# Fitting a nanobody to thioredoxin

A tryptophan sits in a loop just before the active-site cysteines of our target, a flowering-plant thioredoxin. Every structure and binding outcome here is computed, not measured.

Target: MGSSLSSSSTGDSSESSRVQAIHSSGEWRNHFNSLKNSSQLIVIDFTATWCGPCKMMAPIFADLAEKFTDVVFVKIDVDELMDVSREFGVQAMPTFVLLKQGKEVDKVVGAKKDELEKKIEMHRTPGC

Starting nanobody: EVQLLESGGGEVQPGGSLRLSCAASGFTVSKSTMSWYRQAPGKQREWVSTITRNGWMLYAESVKGRFTISRDNAKNTLYLQMSSLRAEDTAVYYCAKIVKTKKTPPPDDDDFDYWGQGTLVTVKP

Computed backbone of the complex, before any changes:
Amino acid sequence: MGSSLSSSSTGDSSESSRVQAIHSSGEWRNHFNSLKNSSQLIVIDFTATWCGPCKMMAPIFADLAEKFTDVVFVKIDVDELMDVSREFGVQAMPTFVLLKQGKEVDKVVGAKKDELEKKIEMHRTPGC
Amino acid sequence: EVQLLESGGGEVQPGGSLRLSCAASGFTVSKSTMSWYRQAPGKQREWVSTITRNGWMLYAESVKGRFTISRDNAKNTLYLQMSSLRAEDTAVYYCAKIVKTKKTPPPDDDDFDYWGQGTLVTVKP
Repeated sequence: MGSSLSSSSTGDSSESSRVQAIHSSGEWRNHFNSLKNSSQLIVIDFTATWCGPCKMMAPIFADLAEKFTDVVFVKIDVDELMDVSREFGVQAMPTFVLLKQGKEVDKVVGAKKDELEKKIEMHRTPGC
Repeated sequence: EVQLLESGGGEVQPGGSLRLSCAASGFTVSKSTMSWYRQAPGKQREWVSTITRNGWMLYAESVKGRFTISRDNAKNTLYLQMSSLRAEDTAVYYCAKIVKTKKTPPPDDDDFDYWGQGTLVTVKP
């Protein structure tokens, strides 16, 4: 009788979250390399604990991840991964970078929920 | 003991400029993530700008292009150069040393960010 519904419920309801947090350069390199050979859209949320608008966008980003299951959603804390974040040229926050096959195809600067969703929709299905 | 002292606030006409300073002691500014925040009367404190430990400068969208964060490592001082000031920039400006970089709540006071007393910037109509 191995079925258990009592996995320790945390106060955090994000166990169903599809947002992948990257905490090290090694994790980033492995994740990025595995996706370079894929046609999937990758959306990177460059965030930080000191950025109020970034915190406001976090649940919106998670909702988008649930909506667009064919898109990879990643978050990177700029204080943890400063070199990676700098390579993307982030200057205002929040910033969302849209990548395909390792190449930036679009960017959203600011807490612009509707613009982010529209750009995700536009890029997740390249013209067939 | 971490201490932060802001100065350089004052009254300015719209379109004018001010430079805020934050003298720090008890820690090294160049080894810390440092931020500016502001709070207008009756409003919540809002993030303005951050310079990371590696010197990377980041801004809220509302001030990008008008404000410049910087630091002087020899003087252990953080700056905010403000230009093209508008009435909505009127606020008390606070310097902060960022300690909490994790997403989880801090367990005690030693994990909280440190804040200065603030300096008032008033942009006259």

Numbering is sequential along each chain. Target W50 meets binder Y37 and W47 in the framework, T50 and L58 in CDR2, and I98 in CDR3. CDR2 also reaches the target's helical M82 and R86 and its V90–M93 loop. Each trial is compared with the parent sequence, the best design so far.

## Around the target's tryptophan

Trial 1. Would T33N+I98L tighten or loosen the grip on the target?

Result: Loosen it, the prediction says. In CDR1, N33 gains a hydrogen bond to target D79, which threonine only grazes, while L98 still rests against target W50. These contacts do not explain the loss.

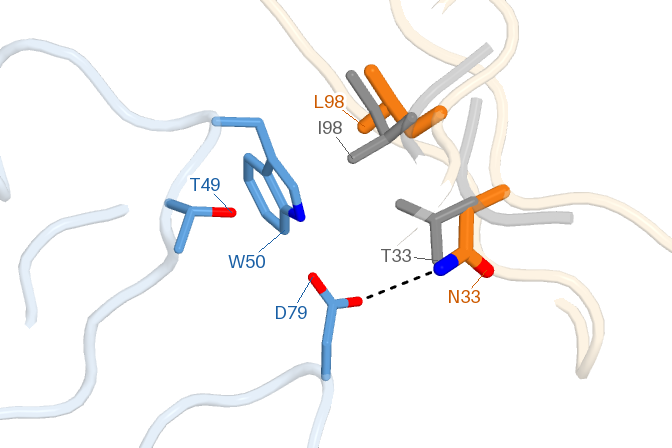
T33N+I98L, with old side chains gray, new ones orange, and target T49, W50 and D79 blue. Only one of the repeated predictions is pictured each time, with dashes for its possible hydrogen bonds; the discussion ignores those that don't recur across predictions.

Trial 2. Would L58F count as an affinity-maturing swap?

Result: Yes, predicted affinity rises, and this becomes the parent sequence. Phenylalanine keeps leucine's contacts with target W50, V90, Q91 and M93 and adds V78. The larger ring probably fills this mostly hydrophobic patch better, although binder W56 loses its packing against target S85 and V90.

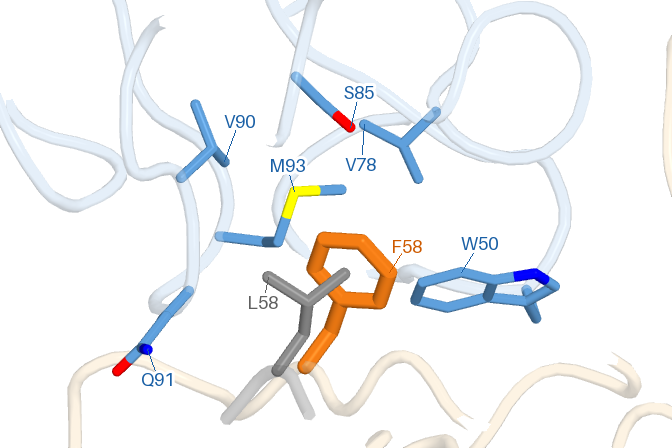
L58F among target W50, V78, V90, Q91 and M93.

Trial 3. Any binding penalty from T50V?

Result: Yes, a large predicted penalty. Binder T50 lies against target W50, but with valine the nanobody cannot be placed reliably. The side chains are similar in size, so threonine's hydroxyl may matter, though its contacts do not show how.

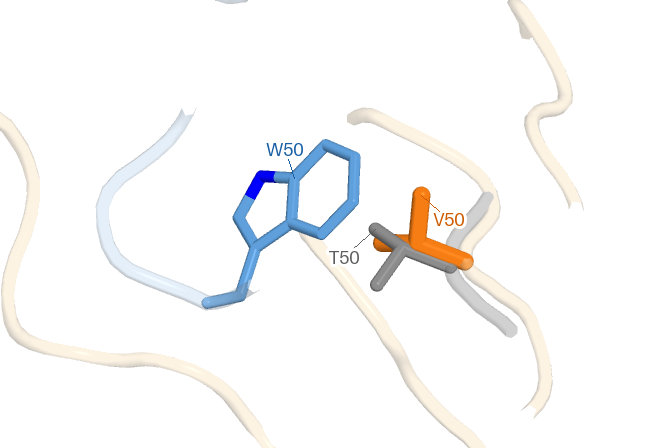
T50V beside target W50.

## The target's loop and helix along CDR2

Trial 4. What does Y59M do to binding?

Result: It impairs predicted binding. Either residue at this CDR2 position makes backbone hydrogen bonds with target Q91 and M93, but binder K64 loses its packing against Q91. Tyrosine may help position that framework neighbour.

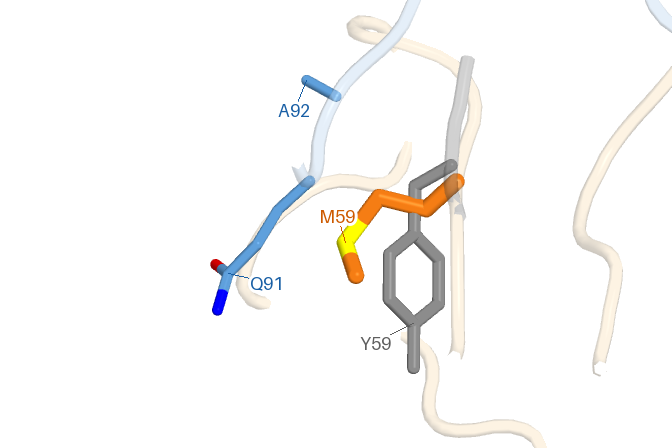
Y59M near target Q91 and A92.

Trial 5. Does W56Y+M57S weaken or strengthen the grip?

Result: It strengthens the modelled grip, and both swaps enter the parent sequence. Y56 gives up tryptophan's hydrogen bond to the target V90 backbone. It stays against target R86, now hydrogen-bonding to it, and adds contact with M82. A hydroxyl-tipped ring plausibly suits this partly oily, partly charged surface. Binder position 57 only brushes target Q91 either way, but neither swap is tested alone.

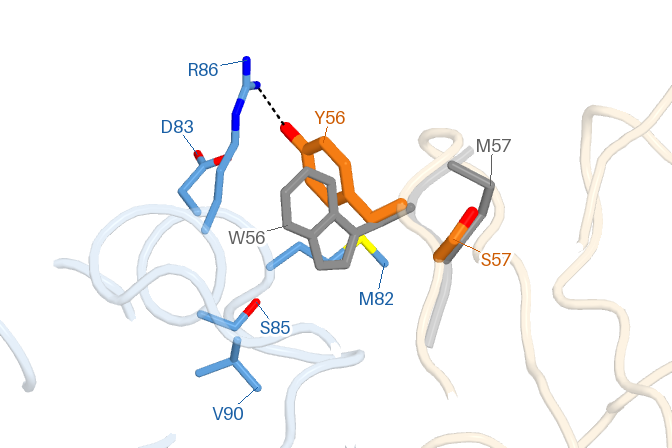
W56Y+M57S near target M82, R86 and V90.

## The rim beside CDR1 and CDR3

Trial 6. Would T33H+K100L tighten or loosen the hold?

Result: Tighten it, as computed, and both swaps carry forward. Where threonine hardly reaches, H33 presses against target W50 and D79 and hydrogen-bonds to D79. L100 loses lysine's backbone hydrogen bond to target T49 and only skims the surface. Contact with target M82 passes from binder N54 to F58. Histidine's polar ring may supply the gain, though the swaps are not separated.

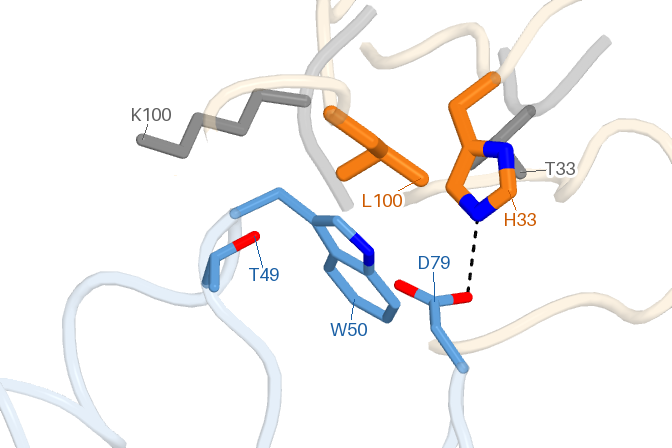
T33H+K100L beside target T49, W50 and D79.

Trial 7. Would I98R+L100E mature affinity?

Result: No, predicted affinity erodes sharply. R98 gives up isoleucine's packing against target W50 and merely grazes T49, while E100 has no lasting target contact. A charge may be a poor substitute for a hydrophobic partner to the tryptophan, but either swap could contribute.

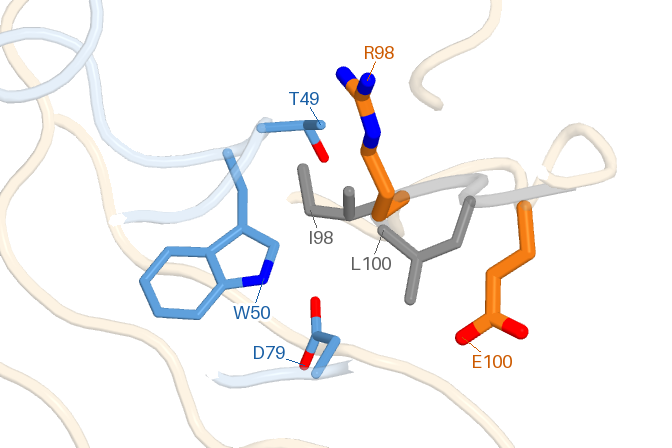
I98R+L100E with target T49, W50 and D79.

## The hydrophobic patch and its borders

Trial 8. Does F58Y+L100H carry a binding penalty?

Result: None is predicted, and no bonus either, so the parent sequence stays. Y58 keeps phenylalanine's contacts except target M82, which returns to binder N54. H100 restores the backbone hydrogen bond to target T49. In this pairing, another six-membered aromatic ring seems acceptable at 58.

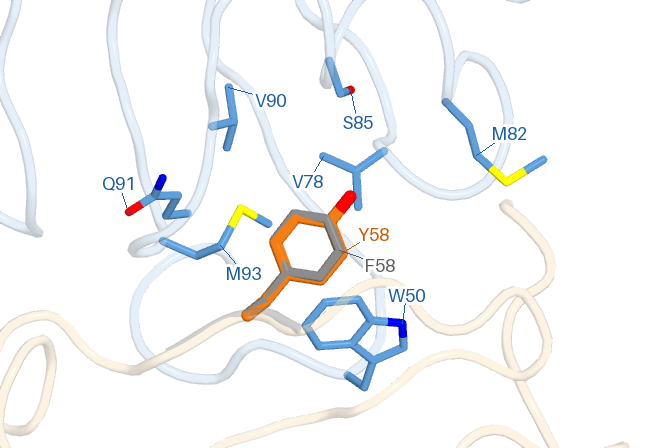
F58Y among target W50, V78, M82, V90 and M93.

Trial 9. How does F58M+Y59E affect binding?

Result: It greatly impairs predicted binding. In the parent sequence, F58 fills the hydrophobic patch and Y59 pairs with the backbone of target Q91 and M93. The variant has no dependable bound arrangement, perhaps because losing both rings leaves this stretch of CDR2 unsupported.

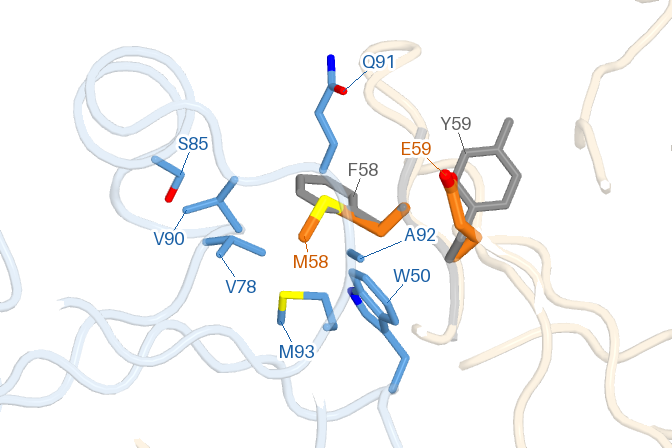
F58M+Y59E near target W50, V78 and V90–M93.

Trial 10. Is the grip weaker or stronger with Y56D+P105Q?

Result: Neither, the predicted grip is essentially unchanged, and the parent sequence stays. D56 replaces tyrosine's hydrogen bond to target R86 with a salt bridge. Target M82 loses binder residues 56 and 58 but regains N54. Charge pairing may offset the lost packing. CDR3 position 105 makes no stable target contact before or after.

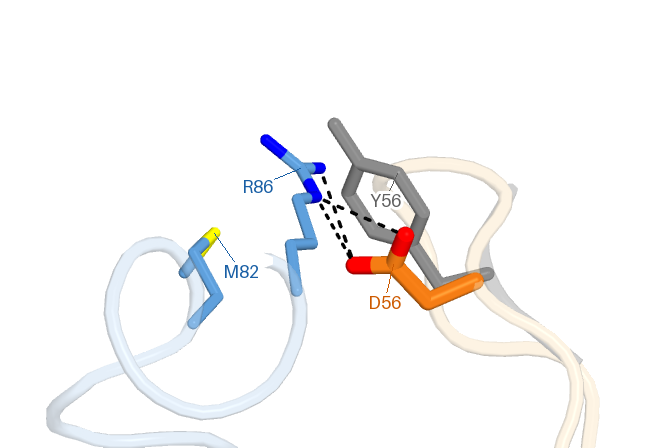
Y56D beside target M82 and R86.

Trial 11. Would T50L tighten or loosen the grip?

Result: Loosen it greatly, by prediction. No trustworthy complex emerges when leucine replaces the threonine touching target W50. Crowding is possible, but the smaller valine also fares badly, so size alone is an unlikely explanation.

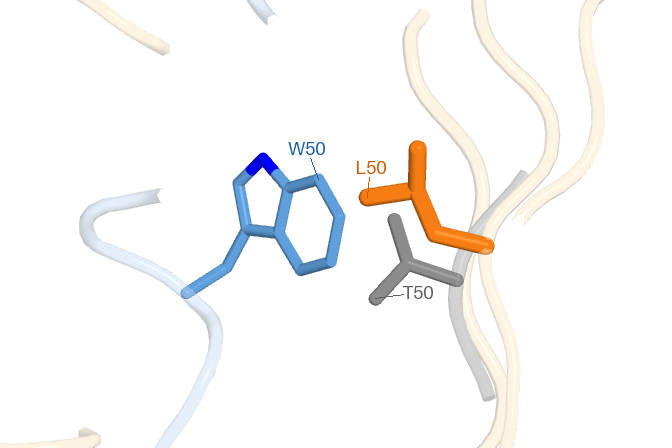
T50L next to target W50.

Trial 12. Is Y56N+F58Y an affinity-maturing change?

Result: No, it erodes computed affinity. N56 loses target R86 and only brushes M82, which binder N54 picks up. Y58 loses target M82 and V90, and binder I98 comes away from W50. Since F58Y is tolerated in trial 8, suspicion falls on the missing R86 contact, though N56 is not isolated.

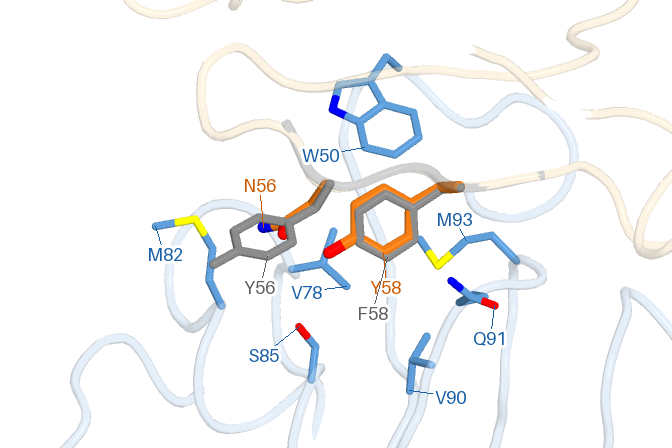
Y56N+F58Y among target W50, V78, M82, V90 and M93.

Trial 13. Is there a binding penalty from T52F+Y59I?

Result: Yes, a heavy one is predicted. In CDR2, T52 scarcely meets target D79 and M82, whereas F52 leans on both and on W50. I59 keeps the backbone pairing and adds target A92, while binder Y56 and E61 gain hydrogen bonds to the target backbone. However, binder H33 loses its hold on W50 and D79. The new ring may displace it, costing more than the added contacts repay.

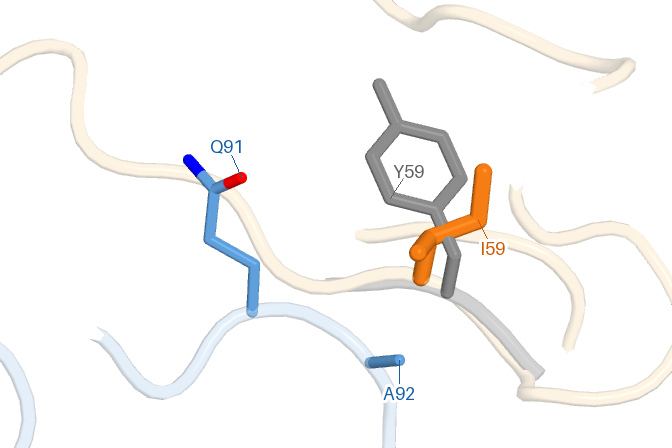
Y59I near target Q91 and A92.

Trial 14. What does F58S do to binding?

Result: It severely impairs modelled binding, leaving the nanobody's placement uncertain. Small, polar serine presumably cannot fill the space that phenylalanine occupies between target W50, V78 and M93. This lone swap points directly to the importance of position 58.

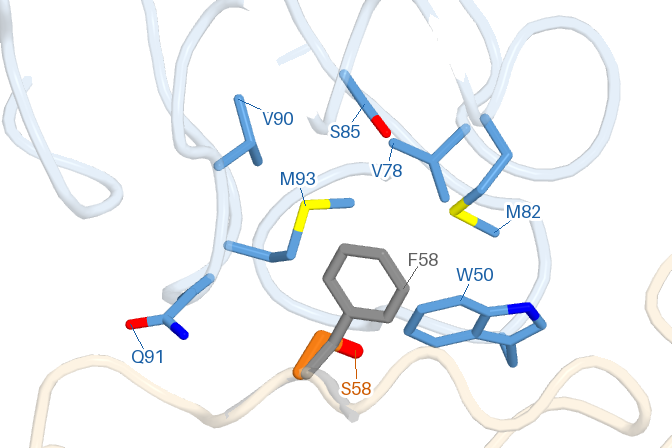
F58S laid onto the parent sequence's pose, with target W50, V78, M82, V90 and M93.

## The tryptophan's packing partners

Trial 15. Does T50Y+I98W weaken or strengthen the hold?

Result: It weakens the predicted hold greatly, and no convincing complex forms. Both original residues touch target W50. Large rings may not fit there, although losing binder T50 is already costly on its own.

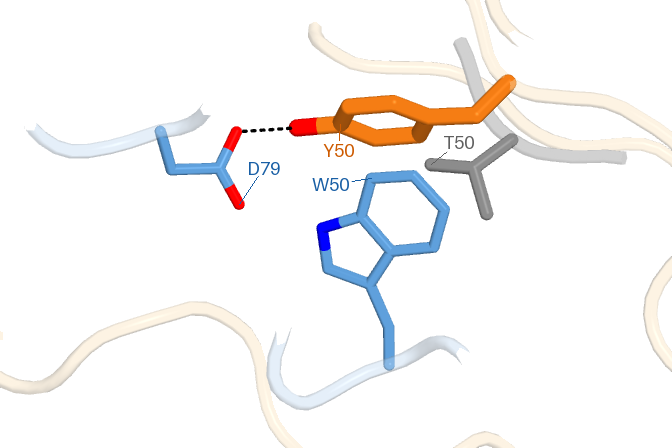
T50Y beside target W50 and D79.

Trial 16. Would T50L+T52R make the grip tighter or looser?

Result: Far looser, as modelled, with no reliable placement. The parent sequence has T50 against target W50 and T52 lightly touching D79 and M82. T50L alone brings a large loss, so arginine's effect cannot be read.

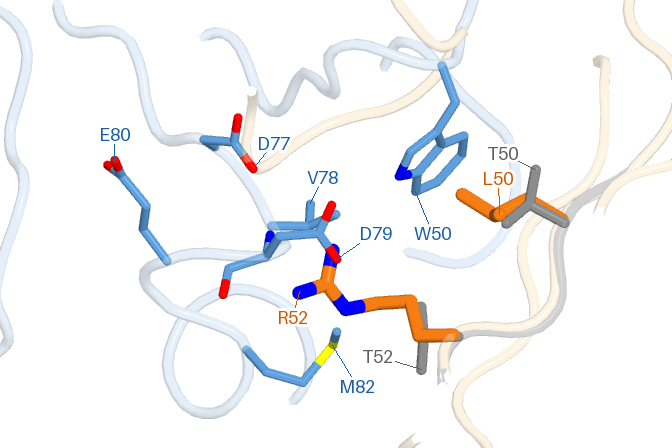
T50L+T52R laid onto the parent sequence's pose, with target W50, D79, E80 and M82.

Trial 17. Would F58H+I98P mature affinity?

Result: No, expected affinity drops steeply, and the bound arrangement is unresolved. Both swaps replace partners of target W50. Histidine may be too polar for the hydrophobic patch, and proline may distort CDR3.

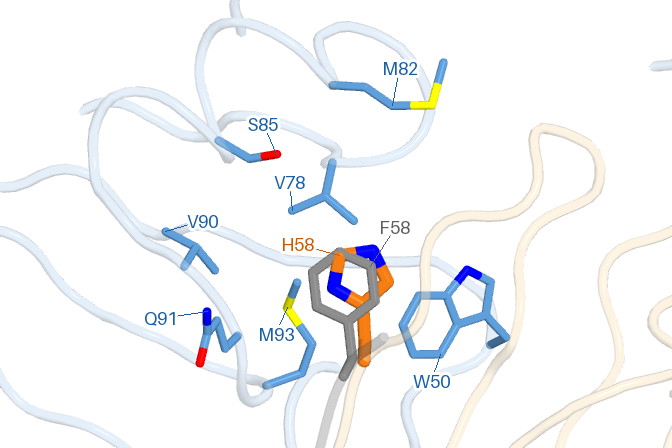
F58H among target W50, V78, M82, V90 and M93.

## The whole interface

The best design comes from trial 6 and carries T33H+W56Y+M57S+L58F+K100L. It is predicted to bind far better than the start, with a confidently modelled interface.

Final nanobody: EVQLLESGGGEVQPGGSLRLSCAASGFTVSKSHMSWYRQAPGKQREWVSTITRNGYSFYAESVKGRFTISRDNAKNTLYLQMSSLRAEDTAVYYCAKIVLTKKTPPPDDDDFDYWGQGTLVTVKP

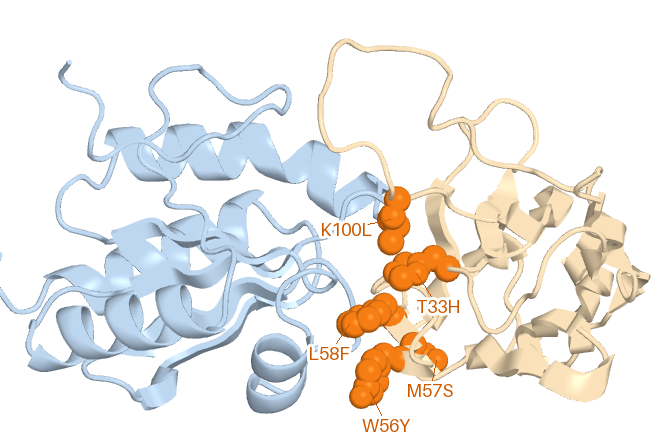
The final complex, with the target pale blue, the binder pale orange and changed side chains as orange spheres.

The predictions favor surrounding target W50 with threonine at binder position 50, phenylalanine at 58 (tyrosine seems tolerable) and isoleucine at 98. Histidine at 33, introduced alongside L100, links W50 to target D79. At binder 56, they favor a side chain that engages target R86, such as tyrosine or aspartate, and at 59, tyrosine beside the target's loop. Framework Y37, W47, E61 and K64 complete the interface, with E61 salt-bridging target K112, though none is varied.

The predictions argue against replacing binder T50, even with valine, and against a small polar residue at 58. Less certainly, because the swaps come in pairs, they disfavor bulk at 52, charges at 98 and 100, and losing contact with target R86.